# Substitutions at a nanobody interface with a MoaD/ThiS family protein

The surface covered by this nanobody was a patch of strands and adjoining loops on a MoaD/ThiS family protein from a Deltaproteobacteria bacterium. All structures and outcomes described here were predicted computationally, and none was tested by experiment.

Target sequence: MKVRVQFHGILADWMGRTRAEIELPEGGTFADLLSEIKNRFRSAMPPQLKNKDQETFNRALWAMRGKEKLSDPDARLSEGDEVQFFLSLAGG

Starting nanobody: QVQLVESGGGLVQAGGSLRLSCAASGSEGEILFAGWYRQAPGKQRELVAAIDIDGETNYADSVKGRFTLSRDNAKNTVYLQMNSLKPEDTAVYYCNVFIDGDYWGQGTQVTVSS

A model of the two together, with the target as the first chain:
């Protein structure tokens, strides 16, 4: 399934783009999305994020689907979902 | 068309206080996320304070306990109260807000003299 992501604020500059499409398995979760973003964009990230473990990376971001804040790693995503990412200072 | 108006910067002595404002005009939408960034000469822009739709705030360790981010939804405005200012707080401060898209202010200079 395909999920669209948008990077806001300084994240857009770091990622070198404002949006991307991410392919996930059917039944993919928010944790799966975060893992795919970290792996795909690792080389573009600043040192503060580049070599962090997955848990630390996840805490560096806030995510929204529409007006819903996504924080549960087990939250299920659907085909065509759009998720906005913002830099968080938690754990950072 | 959304426009951000930043104000409140200036020159202040160490230990002093400033309050930055960032007012969003031209939009009927709610601020869903906002942050204040700063950039000192020759350094990368860094996020110093952020607030989400739930009103949860987070701060960089270097400003924690001294800076307070708040918002007034009726005025579509975010504020950064900066207390106990230090010379290392000297930078251009930028507000960044998300409403229906991502918007940046033009920046306001804060200079803290020793």
């Amino acid at each position: 399934m395909k999920v669209r992501v948008q990077f806001h604020g300084i994240l857009a500059d770091w990622m070198g783009r404002t949006r991307a499409e991410i392919e996930l398995p059917e039944g993919g979760t928010f944790a799966d999305l975060l893992s795919e973003i970290k792996n795909r964009f690792r080389s573009a990230m600043p040192p503060q994020l580049k070599n962090k473990d997955q848990e630390t990376f996840n805490r560096a971001l806030w995510a929204m689907r529409g007006k819903e804040k996504l924080s549960d790693p087990d939250a299920r995503l659907s085909e065509g979902d759009e998720v906005q990412f913002f830099l968080s200072l938690a754990g950072g | 068309q959304v426009q951000l108006v930043e104000s409140g910067g200036g020159l202040v002595q160490a230990g002093g206080s400033l309050r930055l404002s960032c007012a969003a005009s031209g939009s009927e939408g709610e601020i869903l996320f906002a942050g204040w960034y700063r950039q000192a000469p020759g350094k990368q822009r860094e996020l110093v304070a952020a607030i989400d739709i739930d009103g949860e705030t987070n701060y960089a360790d270097s400003v924690k306990g001294r800076f307070t981010l708040s918002r007034d939804n009726a005025k579509n405005t975010v504020y950064l109260q900066m207390n106990s200012l230090k010379p290392e707080d000297t930078a251009v401060y930028y507000c960044n807000v998300f409403i229906d898209g991502d918007y940046w202010g033009q920046g306001t200079q804060v200079t803290v003299s020793s």

Residues are numbered sequentially along each chain, without an antibody numbering scheme. The binder's CDR1 and CDR2 loops met the target around Trp62, Met64, Phe86 and Lys69. CDR3 reached target His8, Gly9 and Phe86, while the framework covered Ile10, Leu87 and Leu89.

## Step 1. D54T

Predicted binding after D54T was on par with that of the starting design, which was retained. In CDR2, aspartate and threonine alike only grazed target Lys69, so the charge apparently contributed little.

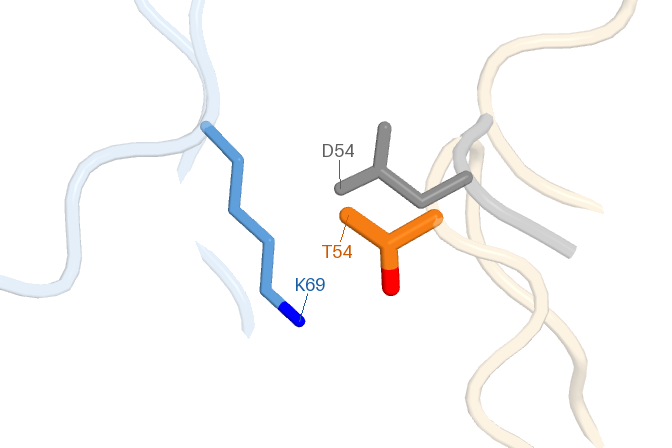
D54T beside target Lys69, with the old side chain in gray, the new one in orange and the target in blue. These views use one predicted model apiece and draw its polar contacts as dashes; the description keeps to bonds found in a majority of the models.

## Step 2. D102E

The D102E mutant looked like an improvement in the predictions and was carried forward. Like aspartate, the longer glutamate in CDR3 rested against target His8 and hydrogen-bonded to the Gly9 backbone. Binder Leu32 lost touch with target Met64. These contacts did not explain the gain.

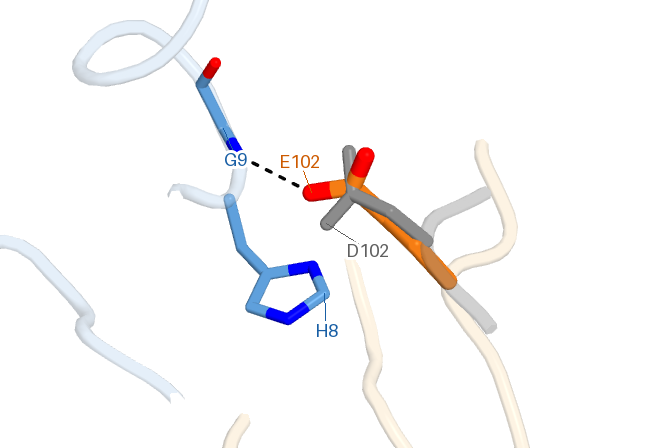
D102E with target His8 and Gly9.

## Step 3. E56W

In the modelled complex, E56W bound far less favorably than the best design so far. Glu56 in CDR2 had touched target Trp62 and formed a salt bridge with Lys69. With tryptophan, no reliable binding arrangement emerged, perhaps because the indole was too bulky.

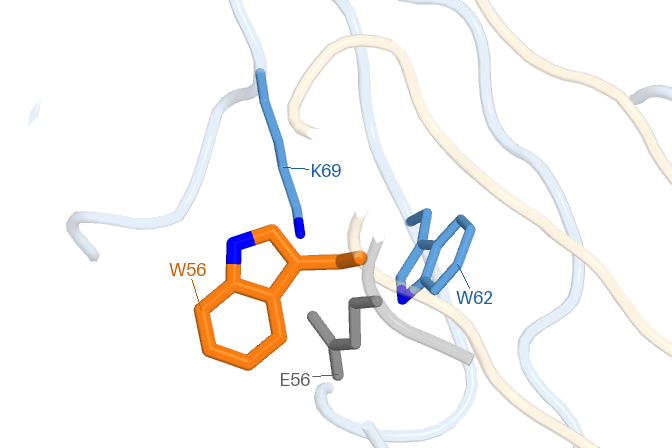
E56W with target Trp62 and Lys69.

## Step 4. F33Y

With F33Y, predicted binding went up, and the substitution joined D102E. The CDR1 ring still lay against target Trp62 and Phe86, and its new hydroxyl plausibly helped by hydrogen-bonding to the Leu87 backbone. Binder Leu32 also gained contact with target Lys67.

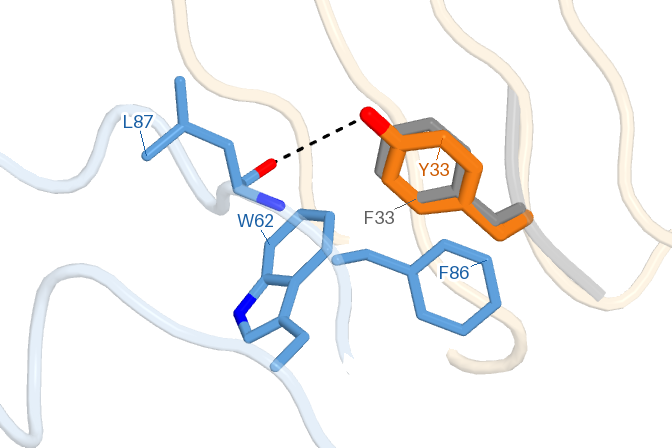
F33Y with target Trp62, Phe86 and Leu87.

## Step 5. A50F

Computed binding after A50F matched that of the best design so far, which stayed unchanged. Alanine in CDR2 had touched target Trp62, and phenylalanine also reached Ser88 and Leu89. Among other rearrangements, binder Tyr33 lost its hydrogen bond and Ile53 left target Met64, so gains and losses may have cancelled.

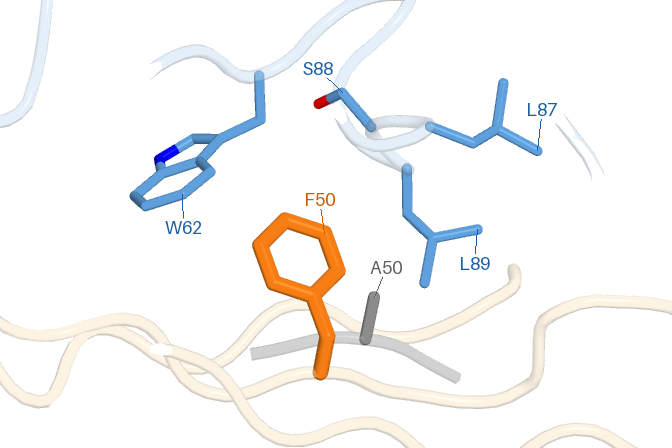
A50F with target Trp62, Ser88 and Leu89.

## Step 6. A50W

The A50W mutant looked like a large setback in the predictions. Where alanine had sat against target Trp62, tryptophan left the binder without a dependable placement. The space that accepted phenylalanine was probably too small for a fused ring.

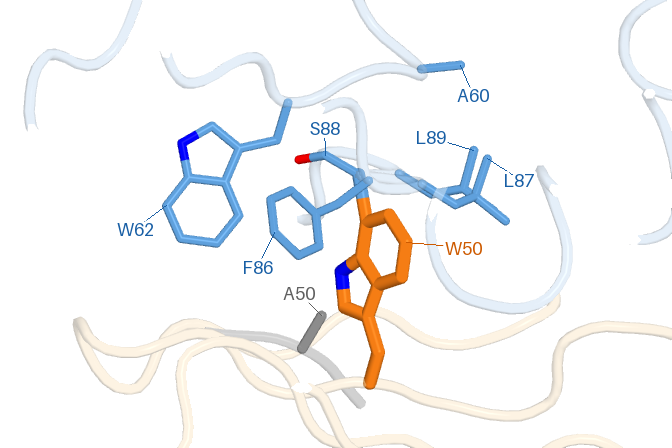
A50W near target Trp62, Phe86 and Leu89.

## Step 7. F98L

The F98L variant was predicted to bind less favorably than the best design so far. Phe98 in CDR3 had spanned target His8, Gln84 and Phe86, whereas leucine reached only Phe86. Binder Tyr37 also lost target Gly9. Hydrophobicity alone seemed unable to replace the broad, flat ring.

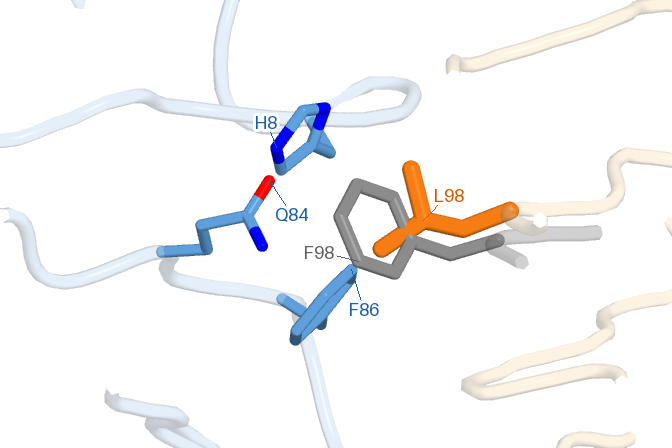
F98L with target His8, Gln84 and Phe86.

## Step 8. E102Y

With E102Y, predicted binding fell sharply. Glutamate had engaged target His8 and the Gly9 backbone, but tyrosine gave no trustworthy model of the complex. Since both acids had been accommodated, the site may have needed a compact hydrogen-bond acceptor such as a carboxylate.

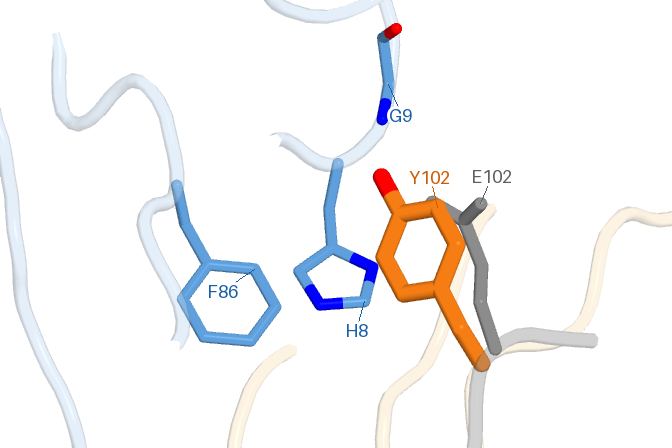
E102Y near target His8, Gly9 and Phe86.

## Step 9. I53V

Modelled binding after I53V was level with that of the best design so far, so isoleucine remained. Both branched side chains touched target Met64 from CDR2, suggesting that the extra carbon was dispensable.

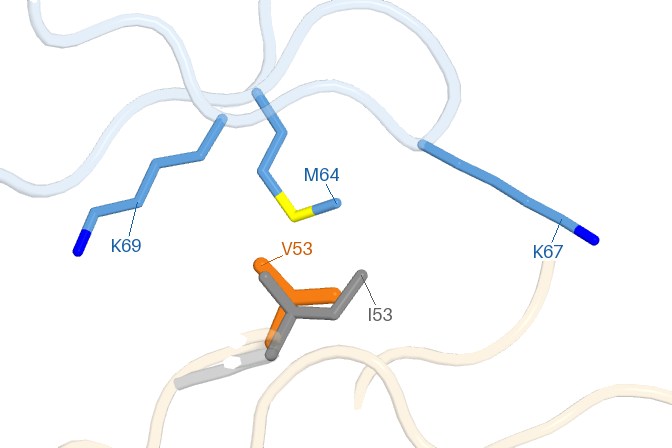
I53V near target Met64, Lys67 and Lys69.

## Step 10. D52Y

The D52Y mutant was computed to be a setback. Tyrosine in CDR2 kept aspartate's contact with target Trp62 but exchanged the Lys69 salt bridge for a hydrogen bond to the Leu87 backbone. Binder Tyr33 lost both its own bond to that backbone and its Trp62 contact. The tyrosines may have competed, at a cost that new hydrogen bonds from binder Glu56 and Asn58 did not repay.

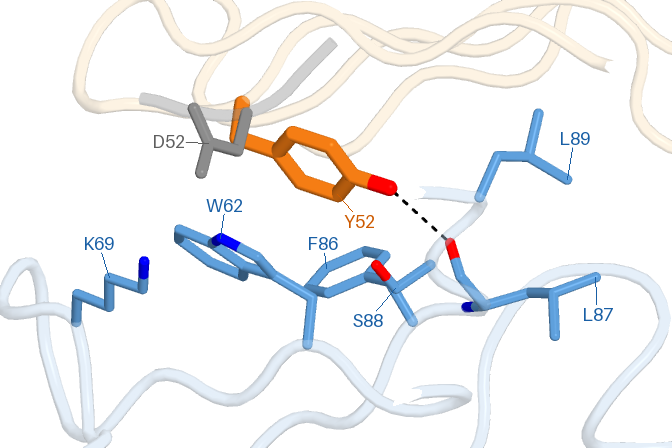
D52Y with target Trp62, Lys69 and Leu87.

## Step 11. F98G

In the modelled complex, F98G bound much less favorably than the best design so far. Lacking a side chain, glycine made no lasting contact where the ring had covered target His8, Gln84 and Phe86. It may also have loosened CDR3.

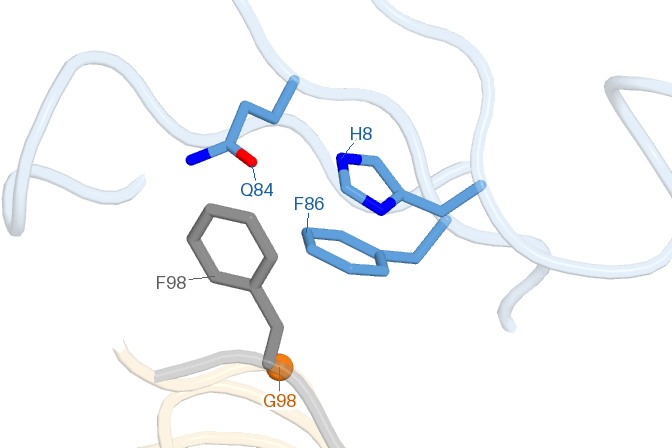
F98G with target His8, Gln84 and Phe86.

## Step 12. D52F

With D52F, predicted binding rose sharply, and the substitution joined F33Y and D102E. Aspartate had touched target Trp62 and paired with Lys69; phenylalanine nestled among Trp62, Ala63, Met64, Phe86 and Lys69. Binder Ile53 moved from target Met64 to Lys69, which Asp54 also contacted, and Glu56 hydrogen-bonded to target Trp62.

Filling this largely nonpolar site evidently outweighed losing the salt bridge and the hydrogen bond from binder Tyr33. Tyrosine's hydroxyl had perhaps steered the same ring toward the target backbone instead.

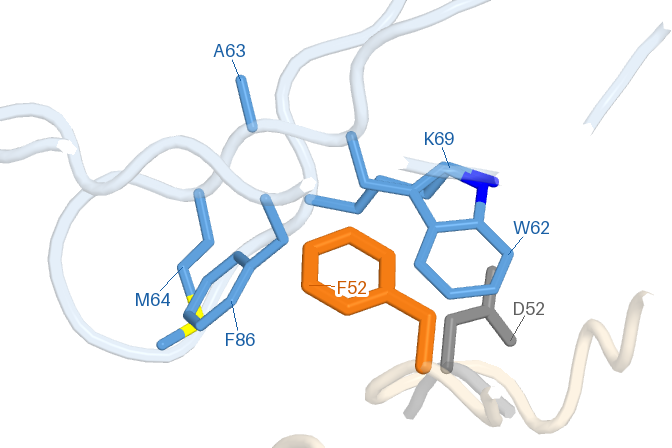
D52F among target Trp62, Ala63, Met64, Lys69 and Phe86.

## Step 13. F98R

Predicted binding after F98R was far worse than that of the best design so far. Arginine kept phenylalanine's contacts with target His8 and Phe86 and hydrogen-bonded to Gln84, but lost Met64, which the ring had by then reached. Binder Tyr33 and Ala50 also lost target Trp62. New hydrogen bonds, including some elsewhere, apparently could not compensate for a flexible, charged chain replacing the ring.

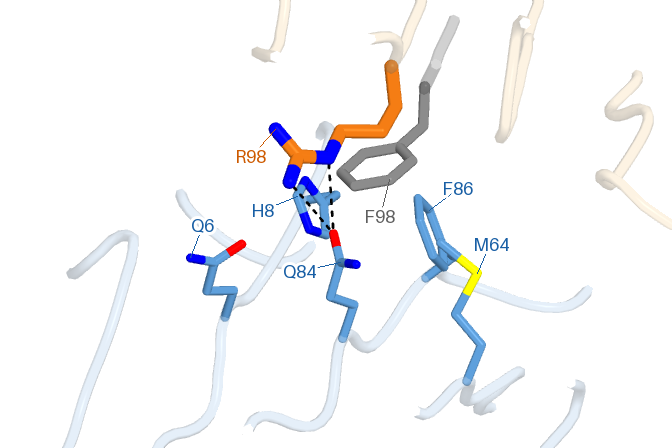
F98R with target His8, Met64, Gln84 and Phe86.

## Step 14. E56V

The E56V mutant looked neutral in the predictions and was not adopted. Valine still touched target Trp62 but gave up glutamate's hydrogen bond to it and the salt bridge with Lys69. Those polar contacts seemed dispensable here, consistent with bulk having been tryptophan's problem.

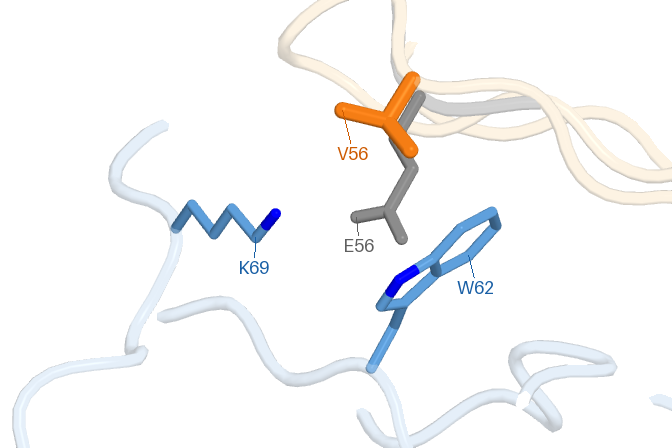
E56V with target Trp62 and Lys69.

## Step 15. I53V

Tried again alongside Phe52, I53V was predicted to bind about as favorably as the best design so far, and isoleucine again remained. Isoleucine had lain against target Lys67 and Lys69, while valine met Met64 and Lys69, apparently an even exchange.

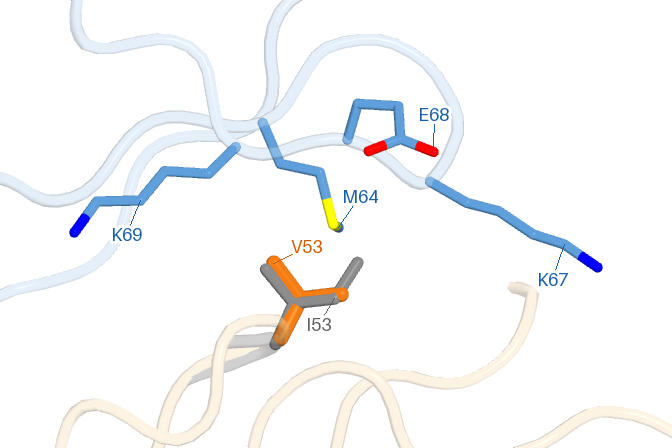
I53V with target Met64, Lys67 and Lys69.

## Step 16. N58L

With N58L, computed binding dropped steeply. Asn58 in CDR2 had touched target Leu89 and hydrogen-bonded to the Ser88 backbone. Leucine contacted Ser88, Leu89 and Ala90 but could form no such bond. The whole binder shifted: Tyr33 left target Trp62, and framework Tyr37 lost its hydrogen bond to the target Ile10 backbone. The amide had probably helped fix the binder's orientation.

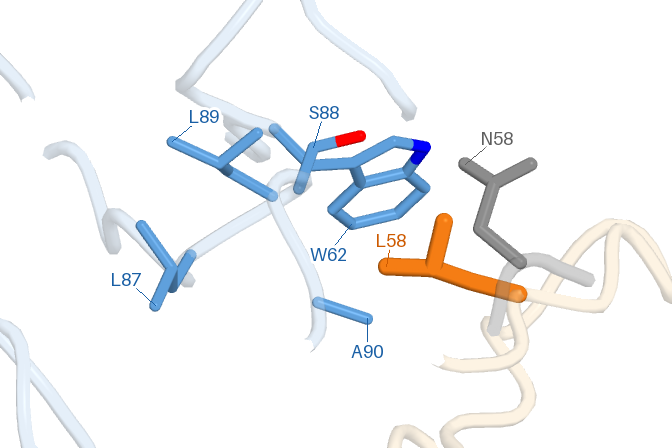
N58L with target Ser88, Leu89 and Ala90.

## Step 17. F52N

Predicted binding after F52N was worse than that of the best design so far. Asparagine kept target Trp62 but lost Ala63, Met64, Lys69 and Phe86. Binder Tyr33 regained its hydrogen bond, yet this seemingly could not make up for the vacated site.

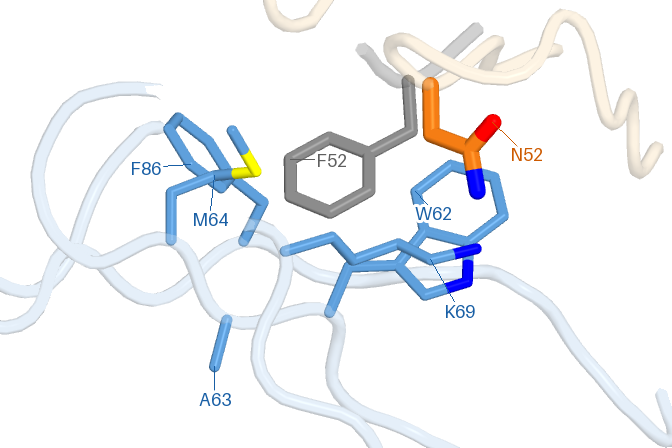
F52N with target Trp62, Ala63, Met64, Lys69 and Phe86.

## What the target favors

The best design overall combined F33Y, D52F and D102E. It was predicted to bind far better than the starting nanobody, with a confidently modelled interface.

Final sequence: QVQLVESGGGLVQAGGSLRLSCAASGSEGEILYAGWYRQAPGKQRELVAAIFIDGETNYADSVKGRFTLSRDNAKNTVYLQMNSLKPEDTAVYYCNVFIDGEYWGQGTQVTVSS

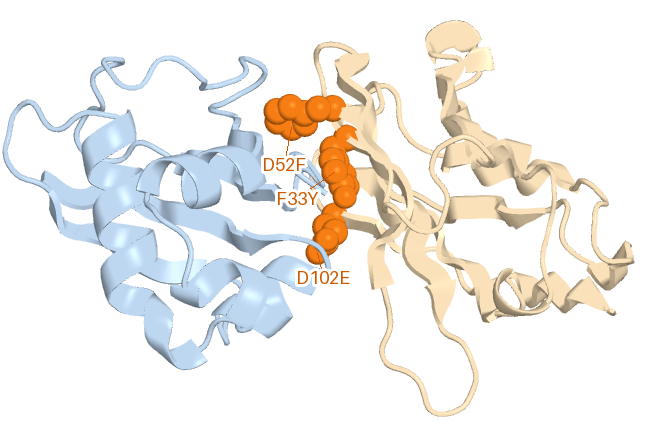
The final complex, with the target in pale blue, the binder in pale orange and the substituted side chains as orange spheres.

The predictions favored an aromatic core over target Trp62, Met64 and Phe86. Binder positions 52 and 98 each preferred phenylalanine, and position 33 preferred tyrosine, although its hydrogen bond did not persist in the final design. Beside this core, they favored polar groups that met the target backbone: Glu102 at target Gly9 and Asn58 at target Ser88. Binder framework residues Tyr37, Arg45, Leu47 and Trp104 also made contacts but were never varied.

Binder positions 53, 54 and 56 tolerated the modestly sized replacements tried, and position 50 accepted phenylalanine without benefit. The predictions argued against tryptophan at 50 or 56, tyrosine at 52 or 102, small polar residues at 52, leucine at 58, and removing the ring at 98.